# Exploring a minibinder's interface with an NlpC/P60 protein

A tryptophan on a strand, in the company of a methionine and a leucine, was the landmark of our binding site. It belonged to the target, an NlpC/P60 domain-containing protein from Actinomycetes, and facing it was a helical minibinder of 63 residues. All structures and changes in binding were computed, and none was measured in the lab.

Here is the target: MLDRLPASFWSVPYVGSRFPGSSAVARRPGLAAGANCQLFAYEVLRHFGLAPPDLRSSDLWSDTQATIRVAEAQPLDLLLFNATDDAYGAHVGVWAGGGQVLHLCAETGRPAVWTMTEFAERERYHVLIGIKRVIAAPTTRRGRRRGSGRASPQRDGVG

And here is the starting binder: NIVKKMKKIAKKLLKSKDKEVAEEAKRFLKIVKKHGSGSEKQNKYVFMELMQKHQEYKKRKAQ

Structure prediction before any mutation:
Amino acid sequence: MLDRLPASFWSVPYVGSRFPGSSAVARRPGLAAGANCQLFAYEVLRHFGLAPPDLRSSDLWSDTQATIRVAEAQPLDLLLFNATDDAYGAHVGVWAGGGQVLHLCAETGRPAVWTMTEFAERERYHVLIGIKRVIAAPTTRRGRRRGSGRASPQRDGVG
Amino acid sequence: NIVKKMKKIAKKLLKSKDKEVAEEAKRFLKIVKKHGSGSEKQNKYVFMELMQKHQEYKKRKAQ
């Protein structure tokens, strides 16, 4: 997985305002202008042919339309971390296999691969809320979920 | 209880002659002390990473 990720993904800067569904992303799609943790994770999944929903962290966690909760991680699964067991504001990373998690956060400012121990050592990430797997296959239907939006502040899914 | 068992093993590994194993054991014990019950899923992964380093050391020692 990681060795098949184009070099351009590794140079993406952290830009917190560029989260899924933001006006900044609508105006300039993709990763060239930077990303928060969620946008980066979703673009990684899209590169490998998956269709993640354009949801912030708490809606991603509660979603049952495009994703399922799983007990054990597989490559391209989404891991949610927070300081508490609350999915609101949870950080999102991508399981790369072999105990490696690909993510983009403000601390590193660029994409990084951390172990689960490295997440666990940080107060901000010490709770693994759970693991989500994208199951939405590209169909003739639009895969984007609508109408279940929580009135979440812009910080939902802050990485 | 599973956390008690993991802590007991990690405490033994503090004395490992392999620097990486001993350091990883310190990291595990610090995490469990600080975050206890609130991180049970995470503690499982962290413990697995400690055991992986220990097994790698044992493999190198056996060569």

Each variant was compared with the baseline, meaning the best design so far, and a mutation was carried forward only if it improved on that design.

## K44→R

We begin in the binder's third helix, where K44 had no steady contact with the target. Consider K44→R, which was predicted to leave binding about the same. Arginine found no steady partner either, so this swap of positive side chains probably changed little at the interface.

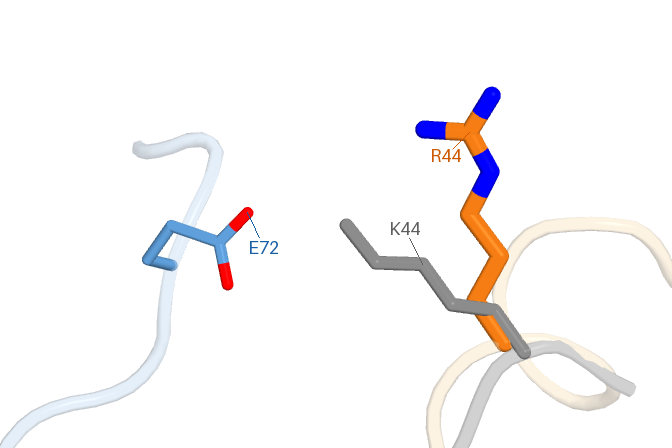
K44→R is shown with the old side chain in gray, the new one in orange and target E72 in blue. Each close-up shows one of several predicted models, with close polar atoms joined by dashes; only those that persist from model to model count as bonds in the text.

## K34→E

In the binder's second helix, K34 only grazed target E123. The K34→E variant roughly kept its predicted affinity. Glutamate made no lasting contact, while binder E49 picked up target T115. Position 34 seemed too peripheral for its charge to matter, and the baseline stood.

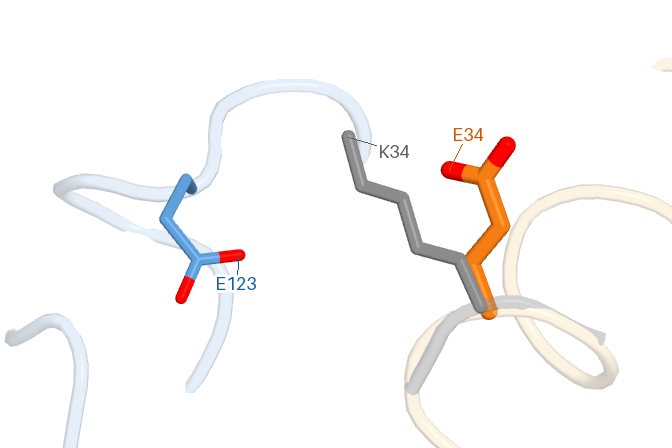
K34→E is shown with target E123.

## R27→L

Binder R27 lay against target T117 and formed a salt bridge with target E121. Variant R27→L was classed as affinity-lowering in the prediction. Leucine touched both residues, and binder Q42 gained contact with target H126, but packing apparently could not replace the pairing of charges.

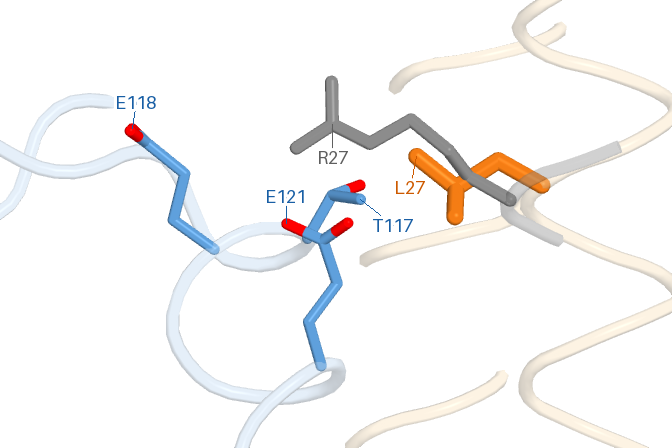
R27→L is shown with target T117, E118 and E121.

## E49→Q

Binder E49, in the third helix, rested on target M116 and hydrogen-bonded to the backbones of M116 and T117 and to the T117 side chain. Consider E49→Q, which was expected to worsen binding. Glutamine lost those bonds and touched only target T115. A charged carboxylate is a stronger hydrogen-bond acceptor than an amide, which may explain the difference.

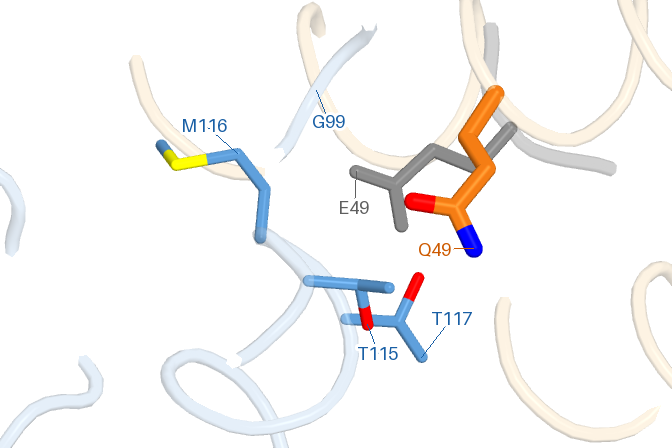
E49→Q is shown with target G99, T115, M116 and T117.

## V46→H

One turn earlier, binder V46 sat against target T117. The V46→H variant lost a great deal of predicted affinity. The binder could no longer be placed reliably, leaving no contacts to interpret. Perhaps a bulkier, polar ring did not fit where valine had.

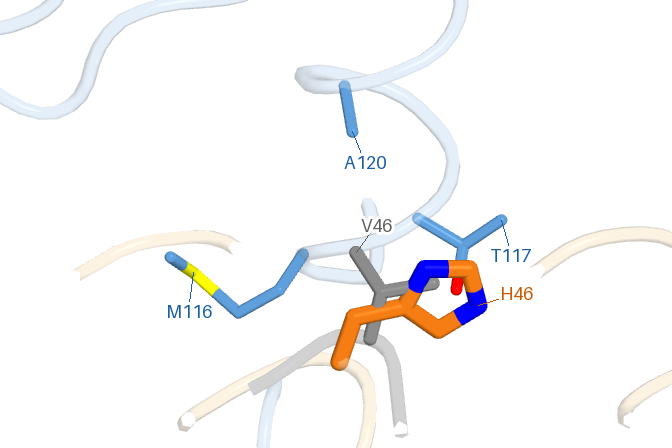
V46→H is shown with target M116, T117 and A120.

## I31→H

From the second helix, binder I31 leaned on target A120 and E121. Variant I31→H was computed to be strongly affinity-lowering. Its position on the target was also uncertain, so we can only suppose that this face of the target helix preferred an aliphatic partner.

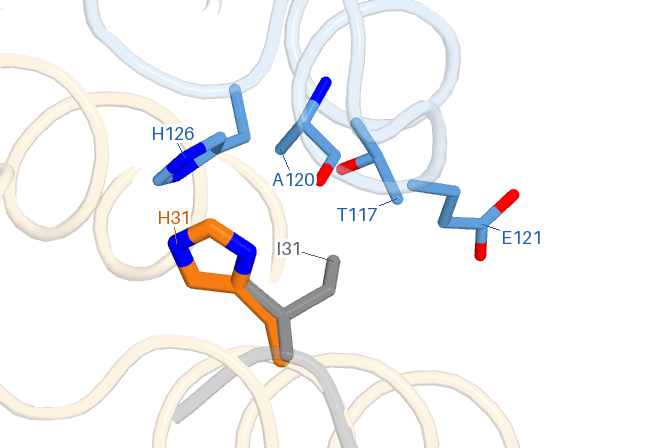
I31→H is shown with target T117, A120, E121 and H126.

## S39→T

In the loop between those binder helices, S39 hydrogen-bonded to the backbone of target H126. Take S39→T, which weakened modelled binding. Threonine touched target H126 and V127 but lacked the bond, possibly because its extra methyl group displaced the hydroxyl.

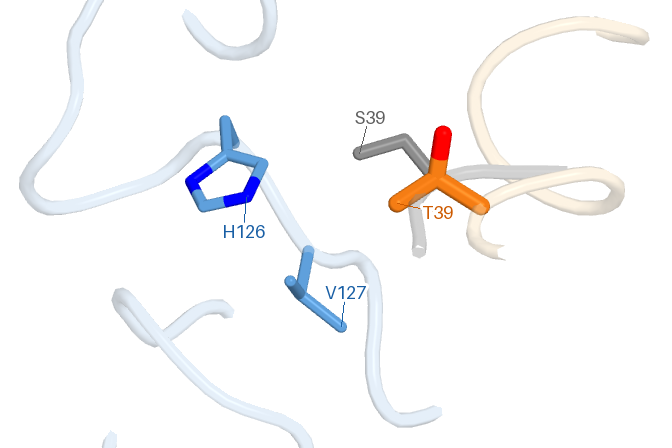
S39→T is shown with target H126 and V127.

## K41→E

Early in the third helix, binder K41 lay along target L128 and hydrogen-bonded to the backbone of I129. The K41→E variant suffered a large loss of predicted affinity. No dependable arrangement of the complex emerged. Lysine can donate a hydrogen bond to a backbone carbonyl and a carboxylate cannot, which offers one plausible reason.

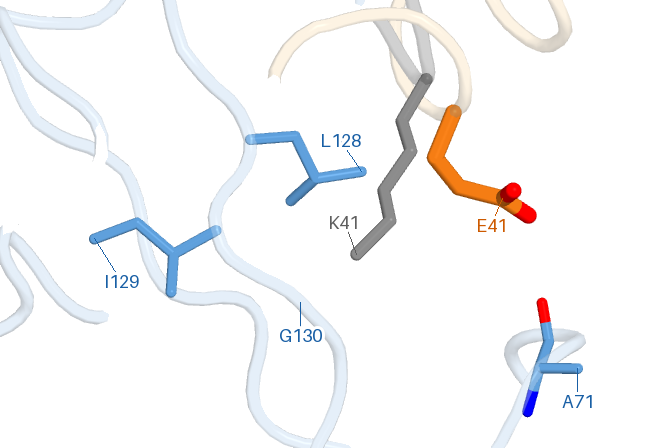
K41→E is shown with target A71, L128, I129 and G130.

## R27→S

We return to binder R27, with its contact to target T117 and its salt bridge to E121. Variant R27→S was predicted to lower affinity sharply. Serine hydrogen-bonded to E121, and binder Q42 gained a bond to the backbone of target L128. But serine gave up both the charge and the T117 contact, which may be why it fared worse than leucine.

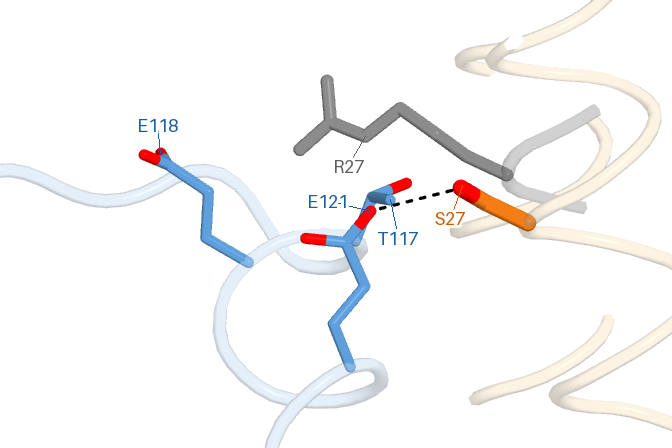
R27→S is shown with target T117, E118 and E121.

## H35→L

Late in the second helix, binder H35 pressed against target H126 and hydrogen-bonded to it. Consider H35→L, which made computed binding far worse. Leucine kept the contact without the bond, and binder S39 and Q42 lost their bonds to the target backbone. New contacts elsewhere, including a salt bridge from binder K44 to target E72, did not compensate. Histidine had probably helped to align the neighboring polar contacts.

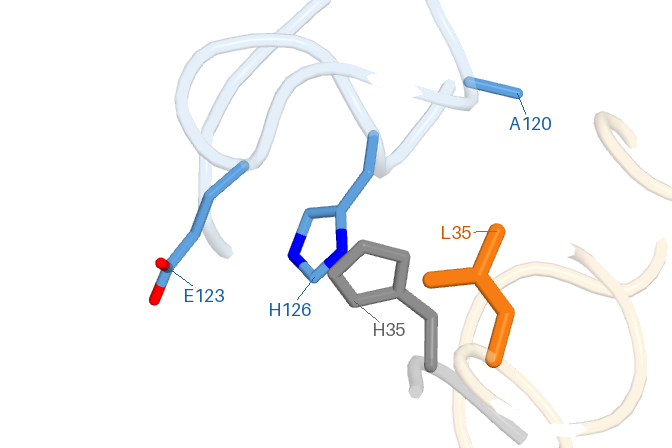
H35→L is shown with target A120, E123 and H126.

## R27→E

Next came a charge reversal at binder R27, the partner of target T117 and E121. The R27→E variant lost much of its predicted affinity. Glutamate lay against E121, bringing like charges together, and binder I31 lost touch with that residue. Repulsion in place of attraction was the likely cause.

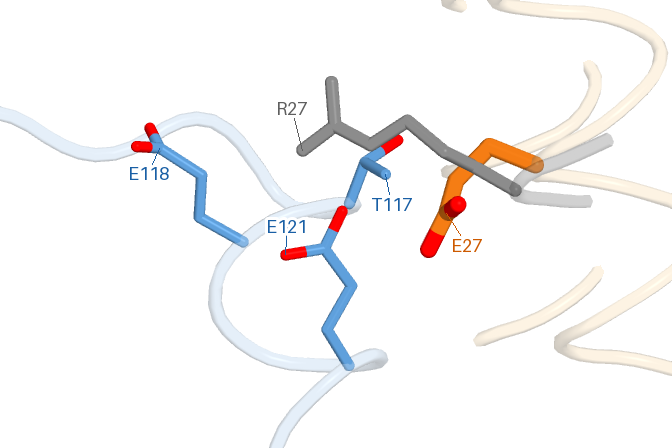
R27→E is shown with target T117, E118 and E121.

## E49→S

Binder E49, with its hydrogen bonds to target M116 and T117, was then shortened to serine. Variant E49→S was modelled as strongly affinity-lowering. Serine bonded to the backbones of target G99 and M116 but let go of T117. Although some contacts formed elsewhere, binder S39, K41 and Q42 lost their original bonds to the target backbone. Without the carboxylate, the binder seemed to settle differently.

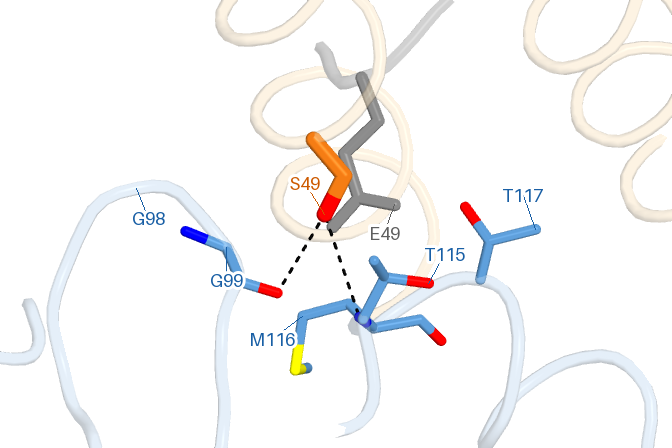
E49→S is shown with target G98, G99, T115, M116 and T117.

## Y45→R

Now we reach the tryptophan: binder Y45, in the third helix, nestled against target W95, M116 and L128. Consider Y45→R, which was predicted to worsen binding greatly. It yielded no trustworthy placement, but putting a charge against this hydrophobic patch would presumably be costly.

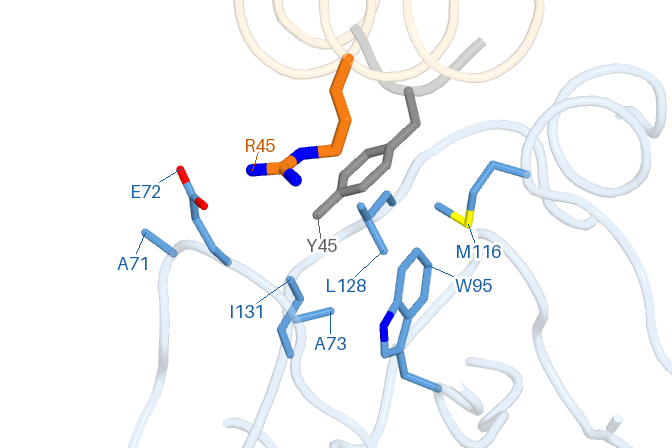
Y45→R is laid onto the baseline's pose, with target residues including W95, M116 and L128.

## Y45→L

Leucine was tried at the same position, where tyrosine met target W95, M116 and L128. The Y45→L variant lost predicted affinity, though less than the arginine variant. Leucine reached only M116, binder Q42 rearranged its contacts, and binder K41 lost its bond to target I129. Hydrophobicity alone seemed insufficient without the ring's reach, and the starting design remained the baseline.

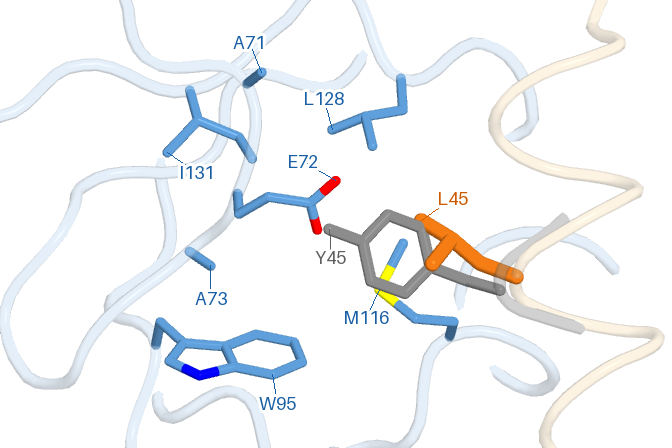
Y45→L is shown with target residues including A73, W95, M116, L128 and I131.

## E49→D

Binder E49, which touched target M116 and bonded to both M116 and T117, was next trimmed by one methylene. Variant E49→D was predicted to be affinity-enhancing, and it became the baseline. Aspartate kept the hydrogen bonds while giving up the packing against M116. Binder I31 gained contact with target T117, binder Y45 reached target A73, and binder K44 formed a salt bridge with target E72, although binder K41 slipped off target L128. The shorter side chain may have drawn the binder closer while preserving the carboxylate that glutamine and serine lacked.

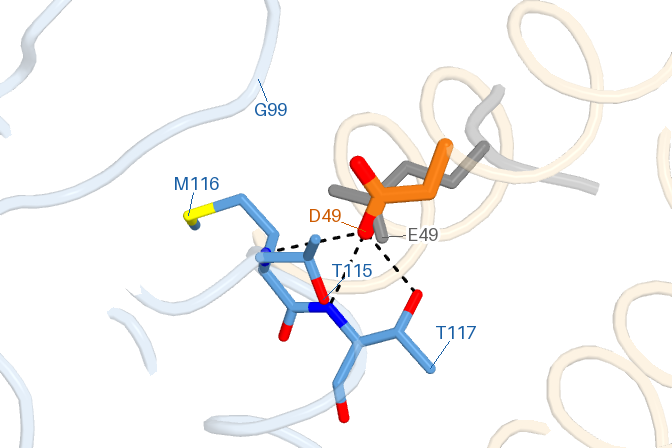
E49→D is shown with target G99, T115, M116 and T117.

## Q42→M

In the baseline carrying D49, binder Q42 reached from the third helix to touch target A120 and L128 and bond to the L128 backbone. Consider Q42→M, which improved predicted binding and was also kept. Methionine gave up that bond but fitted among target F81, M116, F119, A120, H126 and L128, and binder K41 regained its contact with L128. This largely hydrophobic pocket probably suited a flexible, nonpolar side chain better than an amide.

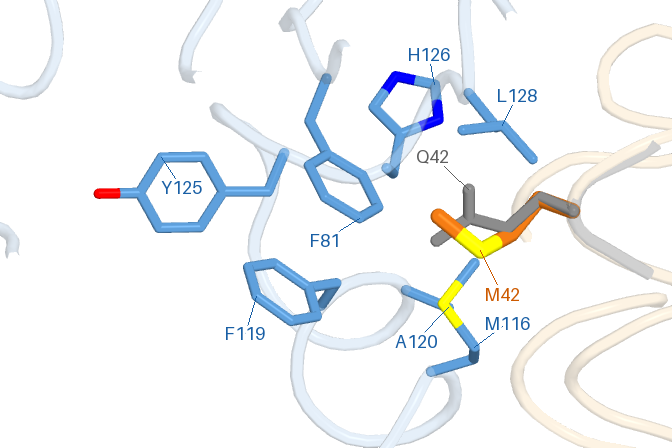
Q42→M is shown with target F81, M116, F119, A120, Y125, H126 and L128.

## What the predictions favored

The best design combined E49→D and Q42→M, and it was predicted to bind far better than the start.

Here is its sequence: NIVKKMKKIAKKLLKSKDKEVAEEAKRFLKIVKKHGSGSEKMNKYVFMDLMQKHQEYKKRKAQ

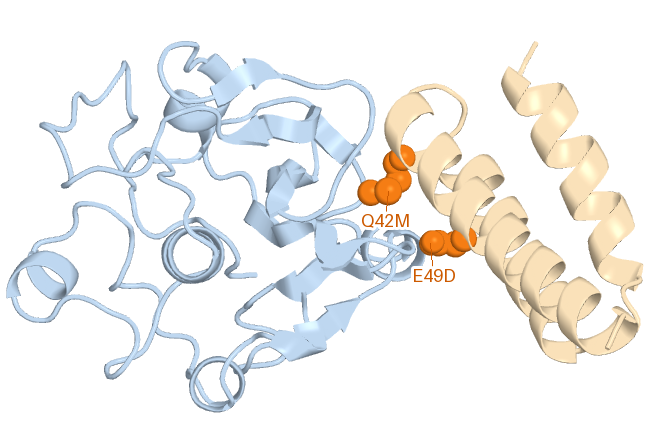
The final complex is shown with the target in pale blue, the binder in pale orange, and binder M42 and D49 as orange spheres.

So what did this target want? The predictions favored a hydrophobic center on the binder's third helix, with methionine at 42 reaching target F81 and F119, and tyrosine at 45 covering target W95, M116 and L128. Beside these, they favored a carboxylate at binder position 49, preferably aspartate, to bond to target M116 and T117.

Around that center, they favored positive binder residues at 27 and 41, with arginine facing target E121 and lysine meeting the backbone of target I129. They also preferred the binder's histidine at 35 against target H126, and its aliphatic residues at 31 and 46. Serine did better than threonine at 39, although it had no steady contact in the final complex.

The changes to avoid in the binder were acids at 27 or 41, neutral replacements at 27 or 49, histidine at 31 or 46, leucine at 35, and loss of the ring at 45. Positions 34 and 44 tolerated the one mutation tried at each.